Biochemist: The target is a deazaflavin-dependent nitroreductase family protein from Actinomycetes.

Target sequence: MITTAGTKTGKIRKSPIMRIEKDGKYLAVASNGGGRANPGWVSNIRAHPVVELQDGPVKKPCVARELDGEERREWWEYGVAVWPTYLEWQRKTDRRIPLLLLEPLD

Starting minibinder: HLSLKELAQKLFEKFFEAIDSLDDLDEATVFKMMKKFVENNSNASPKDKKEILRLMKKLFRKNMVFIEHQ

This is the structural model for those sequences.
Amino acid sequence: MITTAGTKTGKIRKSPIMRIEKDGKYLAVASNGGGRANPGWVSNIRAHPVVELQDGPVKKPCVARELDGEERREWWEYGVAVWPTYLEWQRKTDRRIPLLLLEPLD
Amino acid sequence: HLSLKELAQKLFEKFFEAIDSLDDLDEATVFKMMKKFVENNSNASPKDKKEILRLMKKLFRKNMVFIEHQ
């Protein structure tokens, strides 16, 4: 296998997200600015759900799980309270914006 | 008639919208993009643009986290 640009080679990537934290857990909102597609980090995290969260100088390993049902609704409402622009971005698209909960491994 | 602090907040909100559609960005790259964004999206004096950028970097560090992933 030739290692070239655009292949999955175990490259570490950093993606900035809004800081939405409650009780030591972080919400990752896959808003893509209200675009029609998920951001690329969604597929990466679904394939490899152990990630490192960097909150300022603090780095902590987390496990990601995708939210659904009432838990998703509750976290969505919290996320919108933190950053109301997410309502506008959800209205821009038919895509149900994925929400991933990042839970520290300690 | 916005204060520099209010203008920085407004520009930060627009900047976040612009980068949220992007992937695979580290802080150094974000801050380079932020400098260009301030230069291209404000009529402020050069001195005021430097202060706006400083305030926007502070807002970014307060309001954003990074996920490292494969």

Structural biologist: Every structure and change in binding here is computed, not measured.

Biochemist: How does N63Q with V65Q and Q70R look for binding?

Structural biologist: Poor; predicted binding deteriorates sharply. In the binder's strand, Gln65 keeps valine's backbone hydrogen bond to target Ile17 but loses the packing against it, perhaps because an amide suits that hydrophobic spot badly. Terminal Arg70 drops a backbone bond to target Asn44, while helical position 63 keeps its bond to target Arg19. The starting sequence remains the working design.

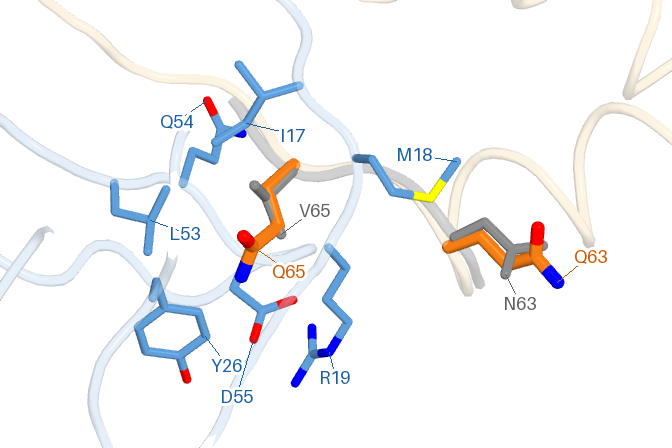
V65Q and N63Q near target Ile17, Arg19 and Leu53, with old side chains gray, new ones orange and target residues blue. In every panel, a dashed line is a polar contact in that particular model; the text goes by what most predictions agree on, which may be fewer bonds.

Biochemist: Tighter or looser after E17Q and D23E?

Structural biologist: Tighter, by prediction. In the binder's loop, the longer Glu23 trades aspartate's hydrogen bonds to target Ser15 and Trp41 for a salt bridge with Arg13. In the first helix, Gln17 gives up a salt bridge to target Lys92 but hydrogen-bonds to the Gly33 backbone. Either could be responsible, and both enter the working design.

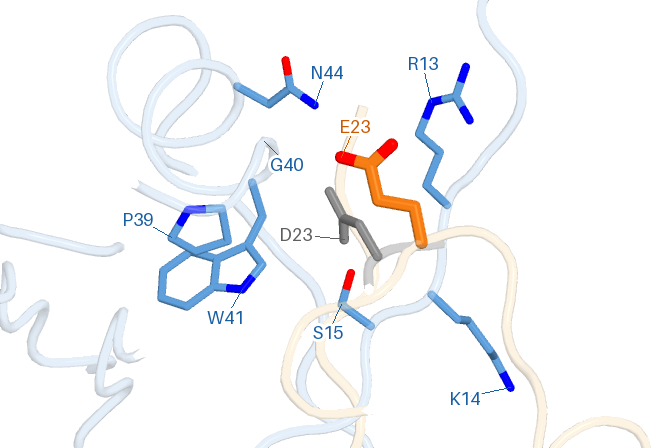
D23E beside target Arg13, Ser15 and Trp41.

Biochemist: Does a variant with D20P, L22F and I67S outperform it?

Structural biologist: No, it is predicted to do far worse, and no reliable bound arrangement emerges. I can only infer why: proline cannot reproduce binder Asp20's side-chain hydrogen bonding in the target's Ser31 to Gly33 loop, and serine lacks Ile67's hydrophobic bulk against target Ile17.

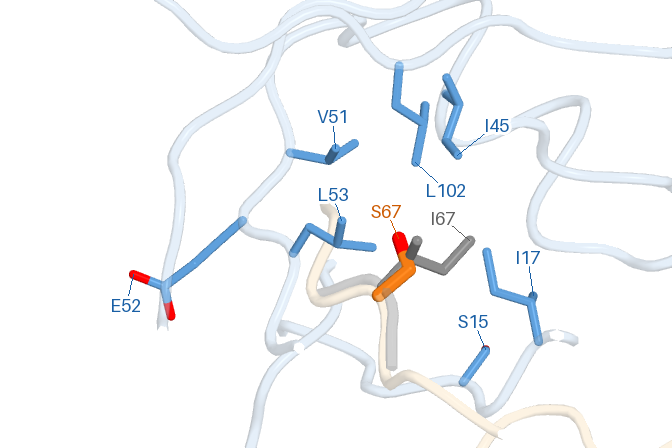
I67S with target Ser15, Ile17 and Ile45.

Biochemist: How would F16H and D24G change engagement with the target?

Structural biologist: They weaken it in the model. His16, in the first helix, keeps phenylalanine's contacts with target Met18, Trp83 and Trp89 and adds a hydrogen bond to Trp83. Gly24 forfeits the binder loop's salt bridges to target Lys11 and Arg13, which seems the likelier cost.

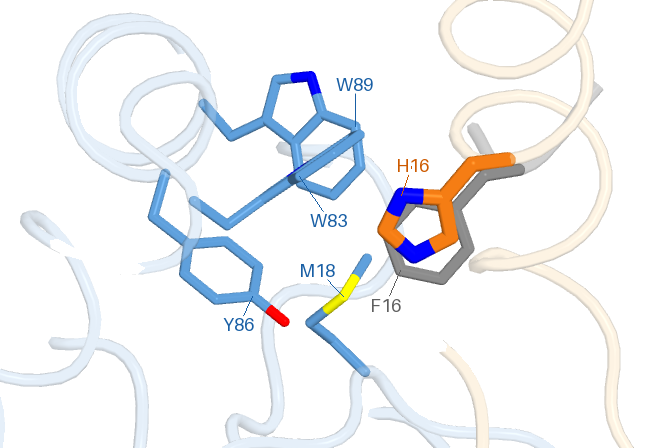
F16H among target Met18, Trp83 and Trp89.

Biochemist: What is the outlook for F16M plus D20T?

Structural biologist: Unfavorable; computed binding falls. Binder Met16 only grazes target Trp89, suggesting that a flexible chain fills this aromatic site less well than a ring. Thr20 still hydrogen-bonds to target Asn32 and Gly33 but loses Ser31.

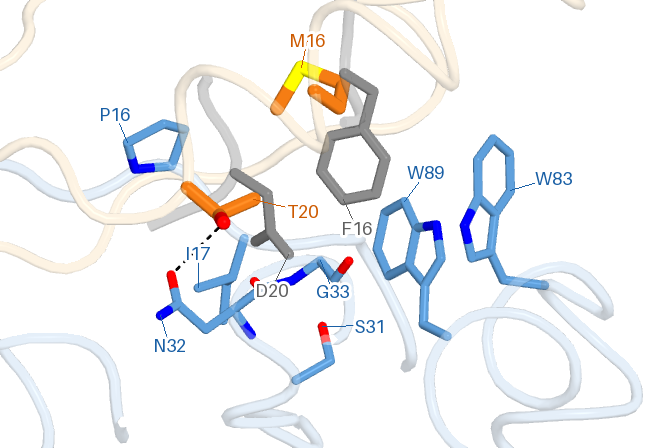
D20T and F16M near target Ser31, Asn32 and Trp89.

Biochemist: Do E13K, S21A and F66L tighten or loosen binding?

Structural biologist: They are expected to loosen it. Helical Lys13 leaves target Trp83 for Thr85 and a salt bridge with Glu88. Ala21 sheds the loop serine's hydrogen bonds to target Pro16 and Trp41, and Leu66 in the strand swaps contact with target Lys14 for Gln54. The costs cannot be separated.

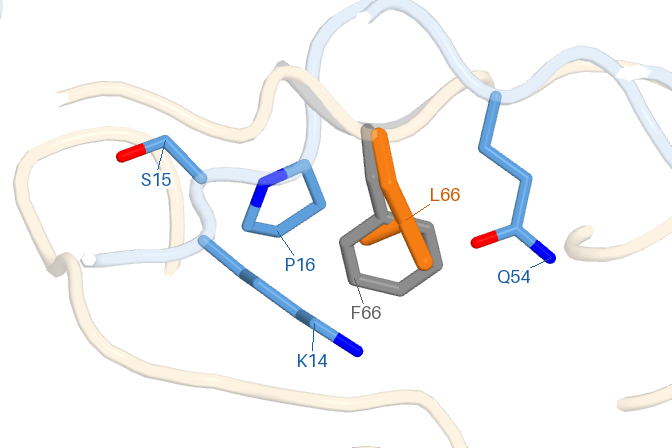
F66L beside target Lys14, Pro16 and Gln54.

Biochemist: Is it fair to say I67H with Q70G beats the working design?

Structural biologist: No, it is modelled as much weaker. Binder His67 retains the backbone bond to target Ser15 but loses isoleucine's packing against Ser15, Ile17 and Trp41; a polar ring probably fits this largely hydrophobic site poorly. Gly70 also loses the bond to target Asn44.

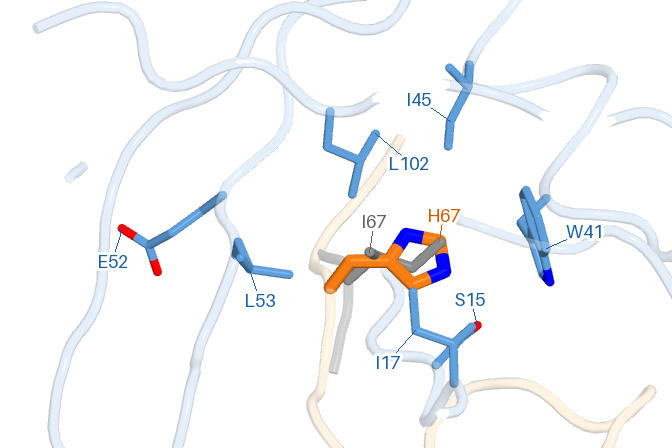
I67H among target Ser15, Ile17 and Trp41.

Biochemist: What would E23K and I67Y do to engagement?

Structural biologist: Weaken it greatly, the prediction says. Binder Lys23 loses the salt bridge and brings a positive charge toward target Arg13. Tyr67 reaches additional target residues, Ile45 and Leu53, but binder His69 loses contact with target Trp41. Charge reversal, crowding or both may be responsible.

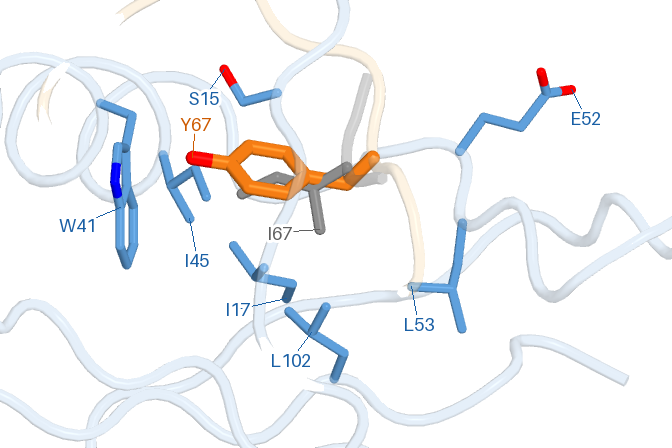
I67Y near target Trp41, Ile45 and Leu53.

Biochemist: How do E13T, S21R and L25F look together?

Structural biologist: Poor; predicted binding declines. Binder Thr13 still touches target Trp83. Arg21 exchanges serine's contacts with target Pro16, Pro39 and Trp41 for a hydrogen bond to the Asn32 backbone, and Phe25 loses leucine's packing against Pro16. The binder's loop may accommodate these larger side chains badly.

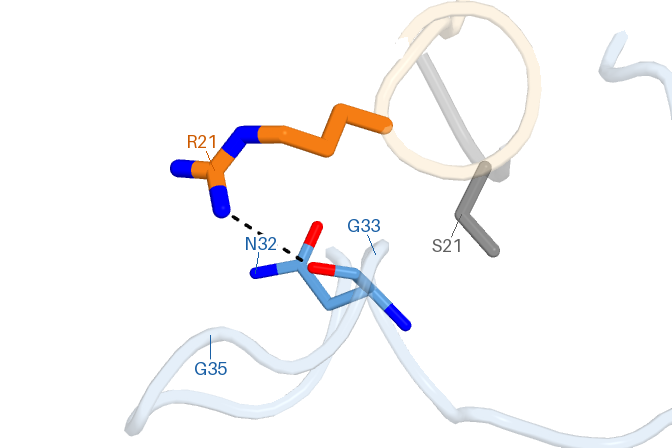
S21R near target Asn32 and Gly33, with the old binder laid onto the new pose.

Biochemist: Tighter or looser with D20Y, L25Y and Q70F?

Structural biologist: Much looser, as computed. Binder Tyr20 loses all of aspartate's hydrogen bonds, and Tyr25 loses both the backbone bond to target Lys14 and contact with Pro16. Phe70 gains packing against target Thr4, Ala5, Ile12 and His48, apparently without making up for the loop's losses.

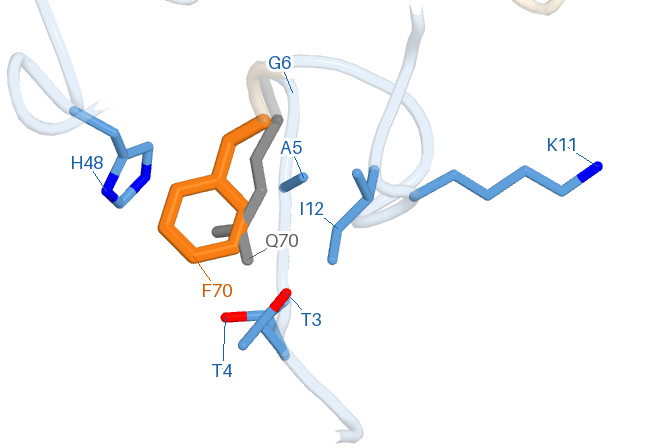
Q70F among target Thr4, Ala5, Ile12 and His48.

Biochemist: Does the F16H, S21G and L22K variant outperform the working design?

Structural biologist: Yes, it is predicted to, and all three carry forward. Binder His16 again adds a hydrogen bond to target Trp83 while preserving the ring's packing. Lys22 keeps the backbone bond to target Ser15. Gly21 gives up serine's contacts, but binder Asp20 now reaches target Trp89 and Glu23 bonds to the Trp41 backbone, so glycine may let the loop settle differently. Since His16 also appeared in a weaker variant, it cannot simply take the credit.

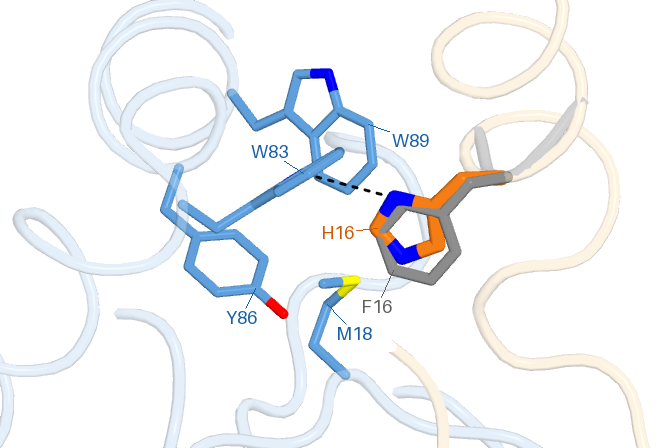
F16H with target Met18, Trp83 and Trp89.

Biochemist: How would D20M, E23Q and F60L alter engagement?

Structural biologist: Modelled engagement drops steeply. Binder Met20 loses the hydrogen bonds to target Ser31, Asn32 and Gly33, and neutral Gln23 cannot form the Arg13 salt bridge. Leu60, in the third helix, loses phenylalanine's contact with target Pro16. Any of these could matter.

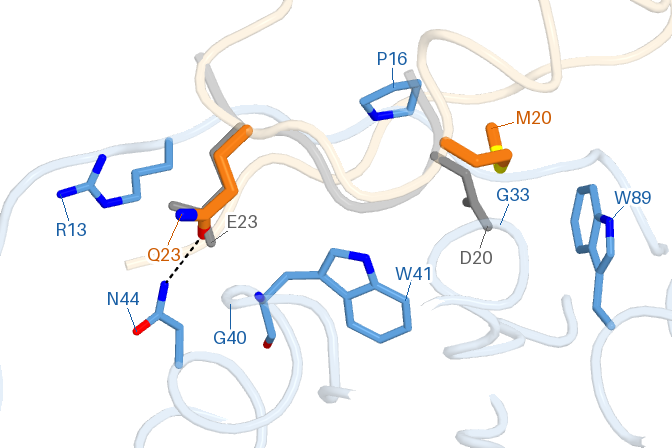
D20M and E23Q near target Arg13, Gly33 and Asn44.

Biochemist: What about F66D, I67Q and E68D for binding?

Structural biologist: Very poor, by prediction. The binder's strand keeps its backbone bonds, and Asp66 gains a salt bridge to target Lys14 while losing Pro16. Gln67 touches the same residues as isoleucine, and Asp68 stays near the like-charged target Glu52. The contacts hardly explain so large a drop, though burying polar groups could.

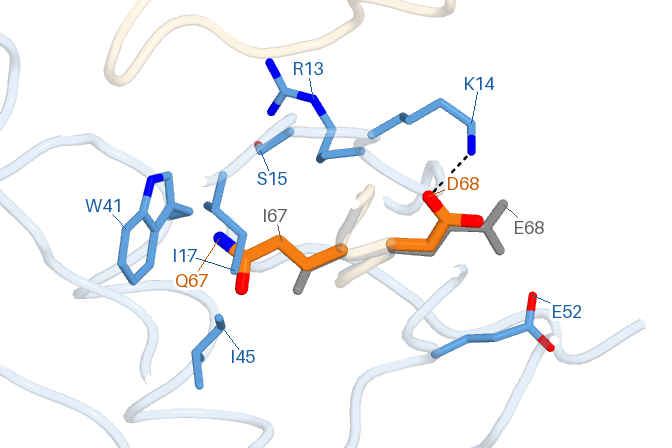
I67Q and E68D beside target Lys14, Ile17 and Glu52.

Biochemist: Is binding tighter or looser after D20G, L25M and E68Q?

Structural biologist: Far looser in the model. Binder Met25 preserves leucine's contacts. Gln68 removes the like-charge pairing with target Glu52, but also the salt bridge to Lys14. Gly20 loses the loop's hydrogen bonds around target Ser31, my main suspect.

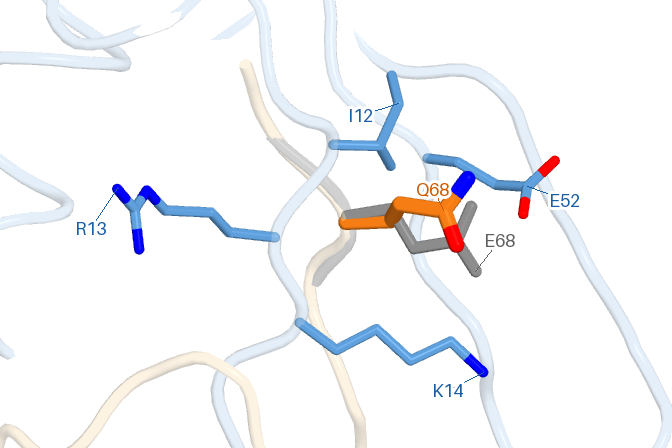
E68Q between target Lys14 and Glu52.

Biochemist: Would G21E, F66R and E68W outperform the working design?

Structural biologist: No, they are expected to fall far short. Binder Glu21 makes little contact, while nearby Glu23 loses its salt bridge to target Arg13 and Lys22 its bond to Ser15, suggesting a displaced loop. Arg66 shifts from target Lys14 to Gln54, and Trp68 lies against Glu52 but gives up the Lys14 salt bridge.

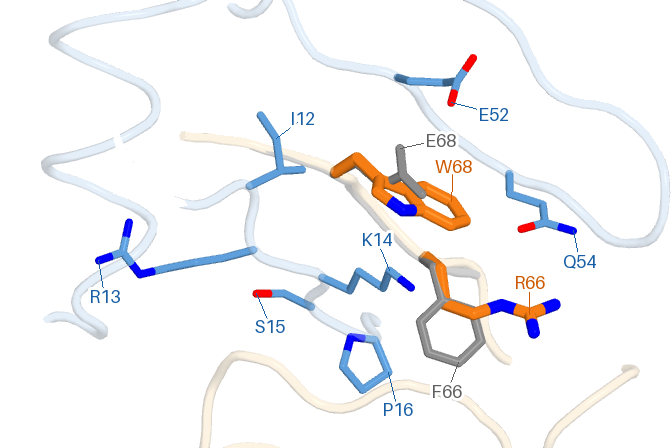
E68W and F66R near target Lys14, Glu52 and Gln54.

Biochemist: How would E13K, K62R and E68H affect engagement?

Structural biologist: They strengthen predicted engagement and join the working design. Binder His68 loses the salt bridge to target Lys14 but replaces likely repulsion from Glu52 with hydrogen bonds to Glu52 and Gln54. Lys13 pairs with target Glu88, as it did in a weaker variant, and position 62 still only brushes target Arg19. His68 is a plausible contributor, though nothing isolates it.

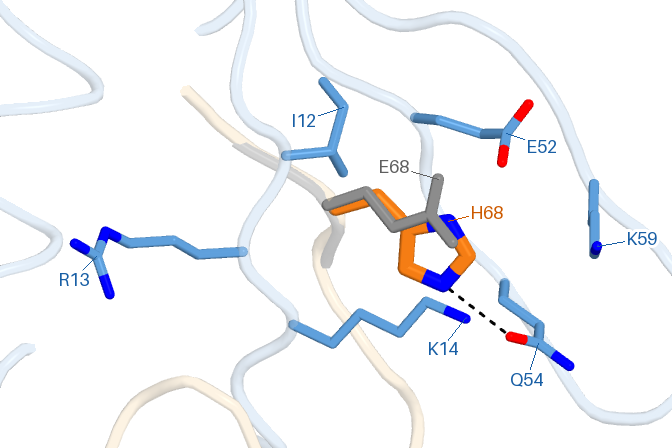
E68H beside target Lys14, Glu52 and Gln54.

Biochemist: How does binding look with D26I, F66L and Q70F?

Structural biologist: Poor; computed binding deteriorates greatly. Ile26 in the binder's loop gains contact with target Lys14, and Leu66 with Gln54. Phe70 adds target Ile12 but loses the backbone bond to Asn44, and binder Glu23 loses its own Asn44 bond. Those losses only partly explain the drop.

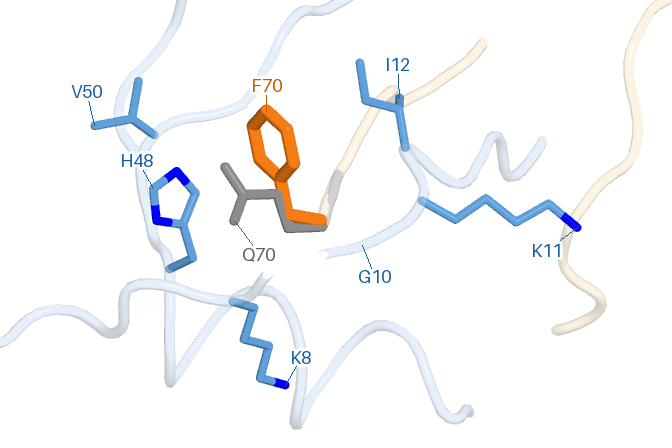
Q70F near target Ile12 and His48.

Biochemist: Which design comes out best overall?

Structural biologist: The one carrying E13K, F16H, E17Q, S21G, L22K, D23E, K62R and E68H. It is predicted to bind far better than the start, with a confidently modelled interface.

Final sequence: HLSLKELAQKLFKKFHQAIDGKEDLDEATVFKMMKKFVENNSNASPKDKKEILRLMKKLFRRNMVFIHHQ

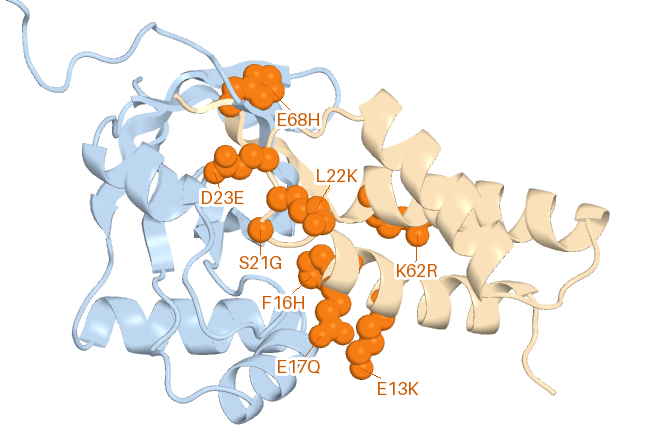
The whole final complex, with the target pale blue, the binder pale orange and side chains that differ from the start as orange spheres.

Biochemist: What does this target want from a binder?

Structural biologist: The predictions favor a strand that pairs with the target's backbone, with binder Val65 and Ile67 presenting branched hydrophobic side chains around target Ile17. Phe60, Phe66 and Leu25 cover target Pro16. His68 supplies hydrogen bonds to target Glu52 and Gln54, His69 lies against Trp41, and Gln70 holds Asn44 through its backbone.

In the loop, they favor acids: Asp20 for the target's Ser31 to Gly33 stretch, and Glu23 and Asp24 for Arg13, with a small residue at 21. The first helix does best with a ring at 16 against target Trp83 and Trp89, alongside Gln17 near target Gly33 and Lys13 near Glu88.

They argue against replacing Asp20, removing the negative charge at 23 or 24, enlarging 21 or 25, and putting polar side chains at 65 or 67. Extra contacts from a bulky residue are no guarantee of better predicted binding. Because the substitutions always came in groups, each single-position preference remains an inference.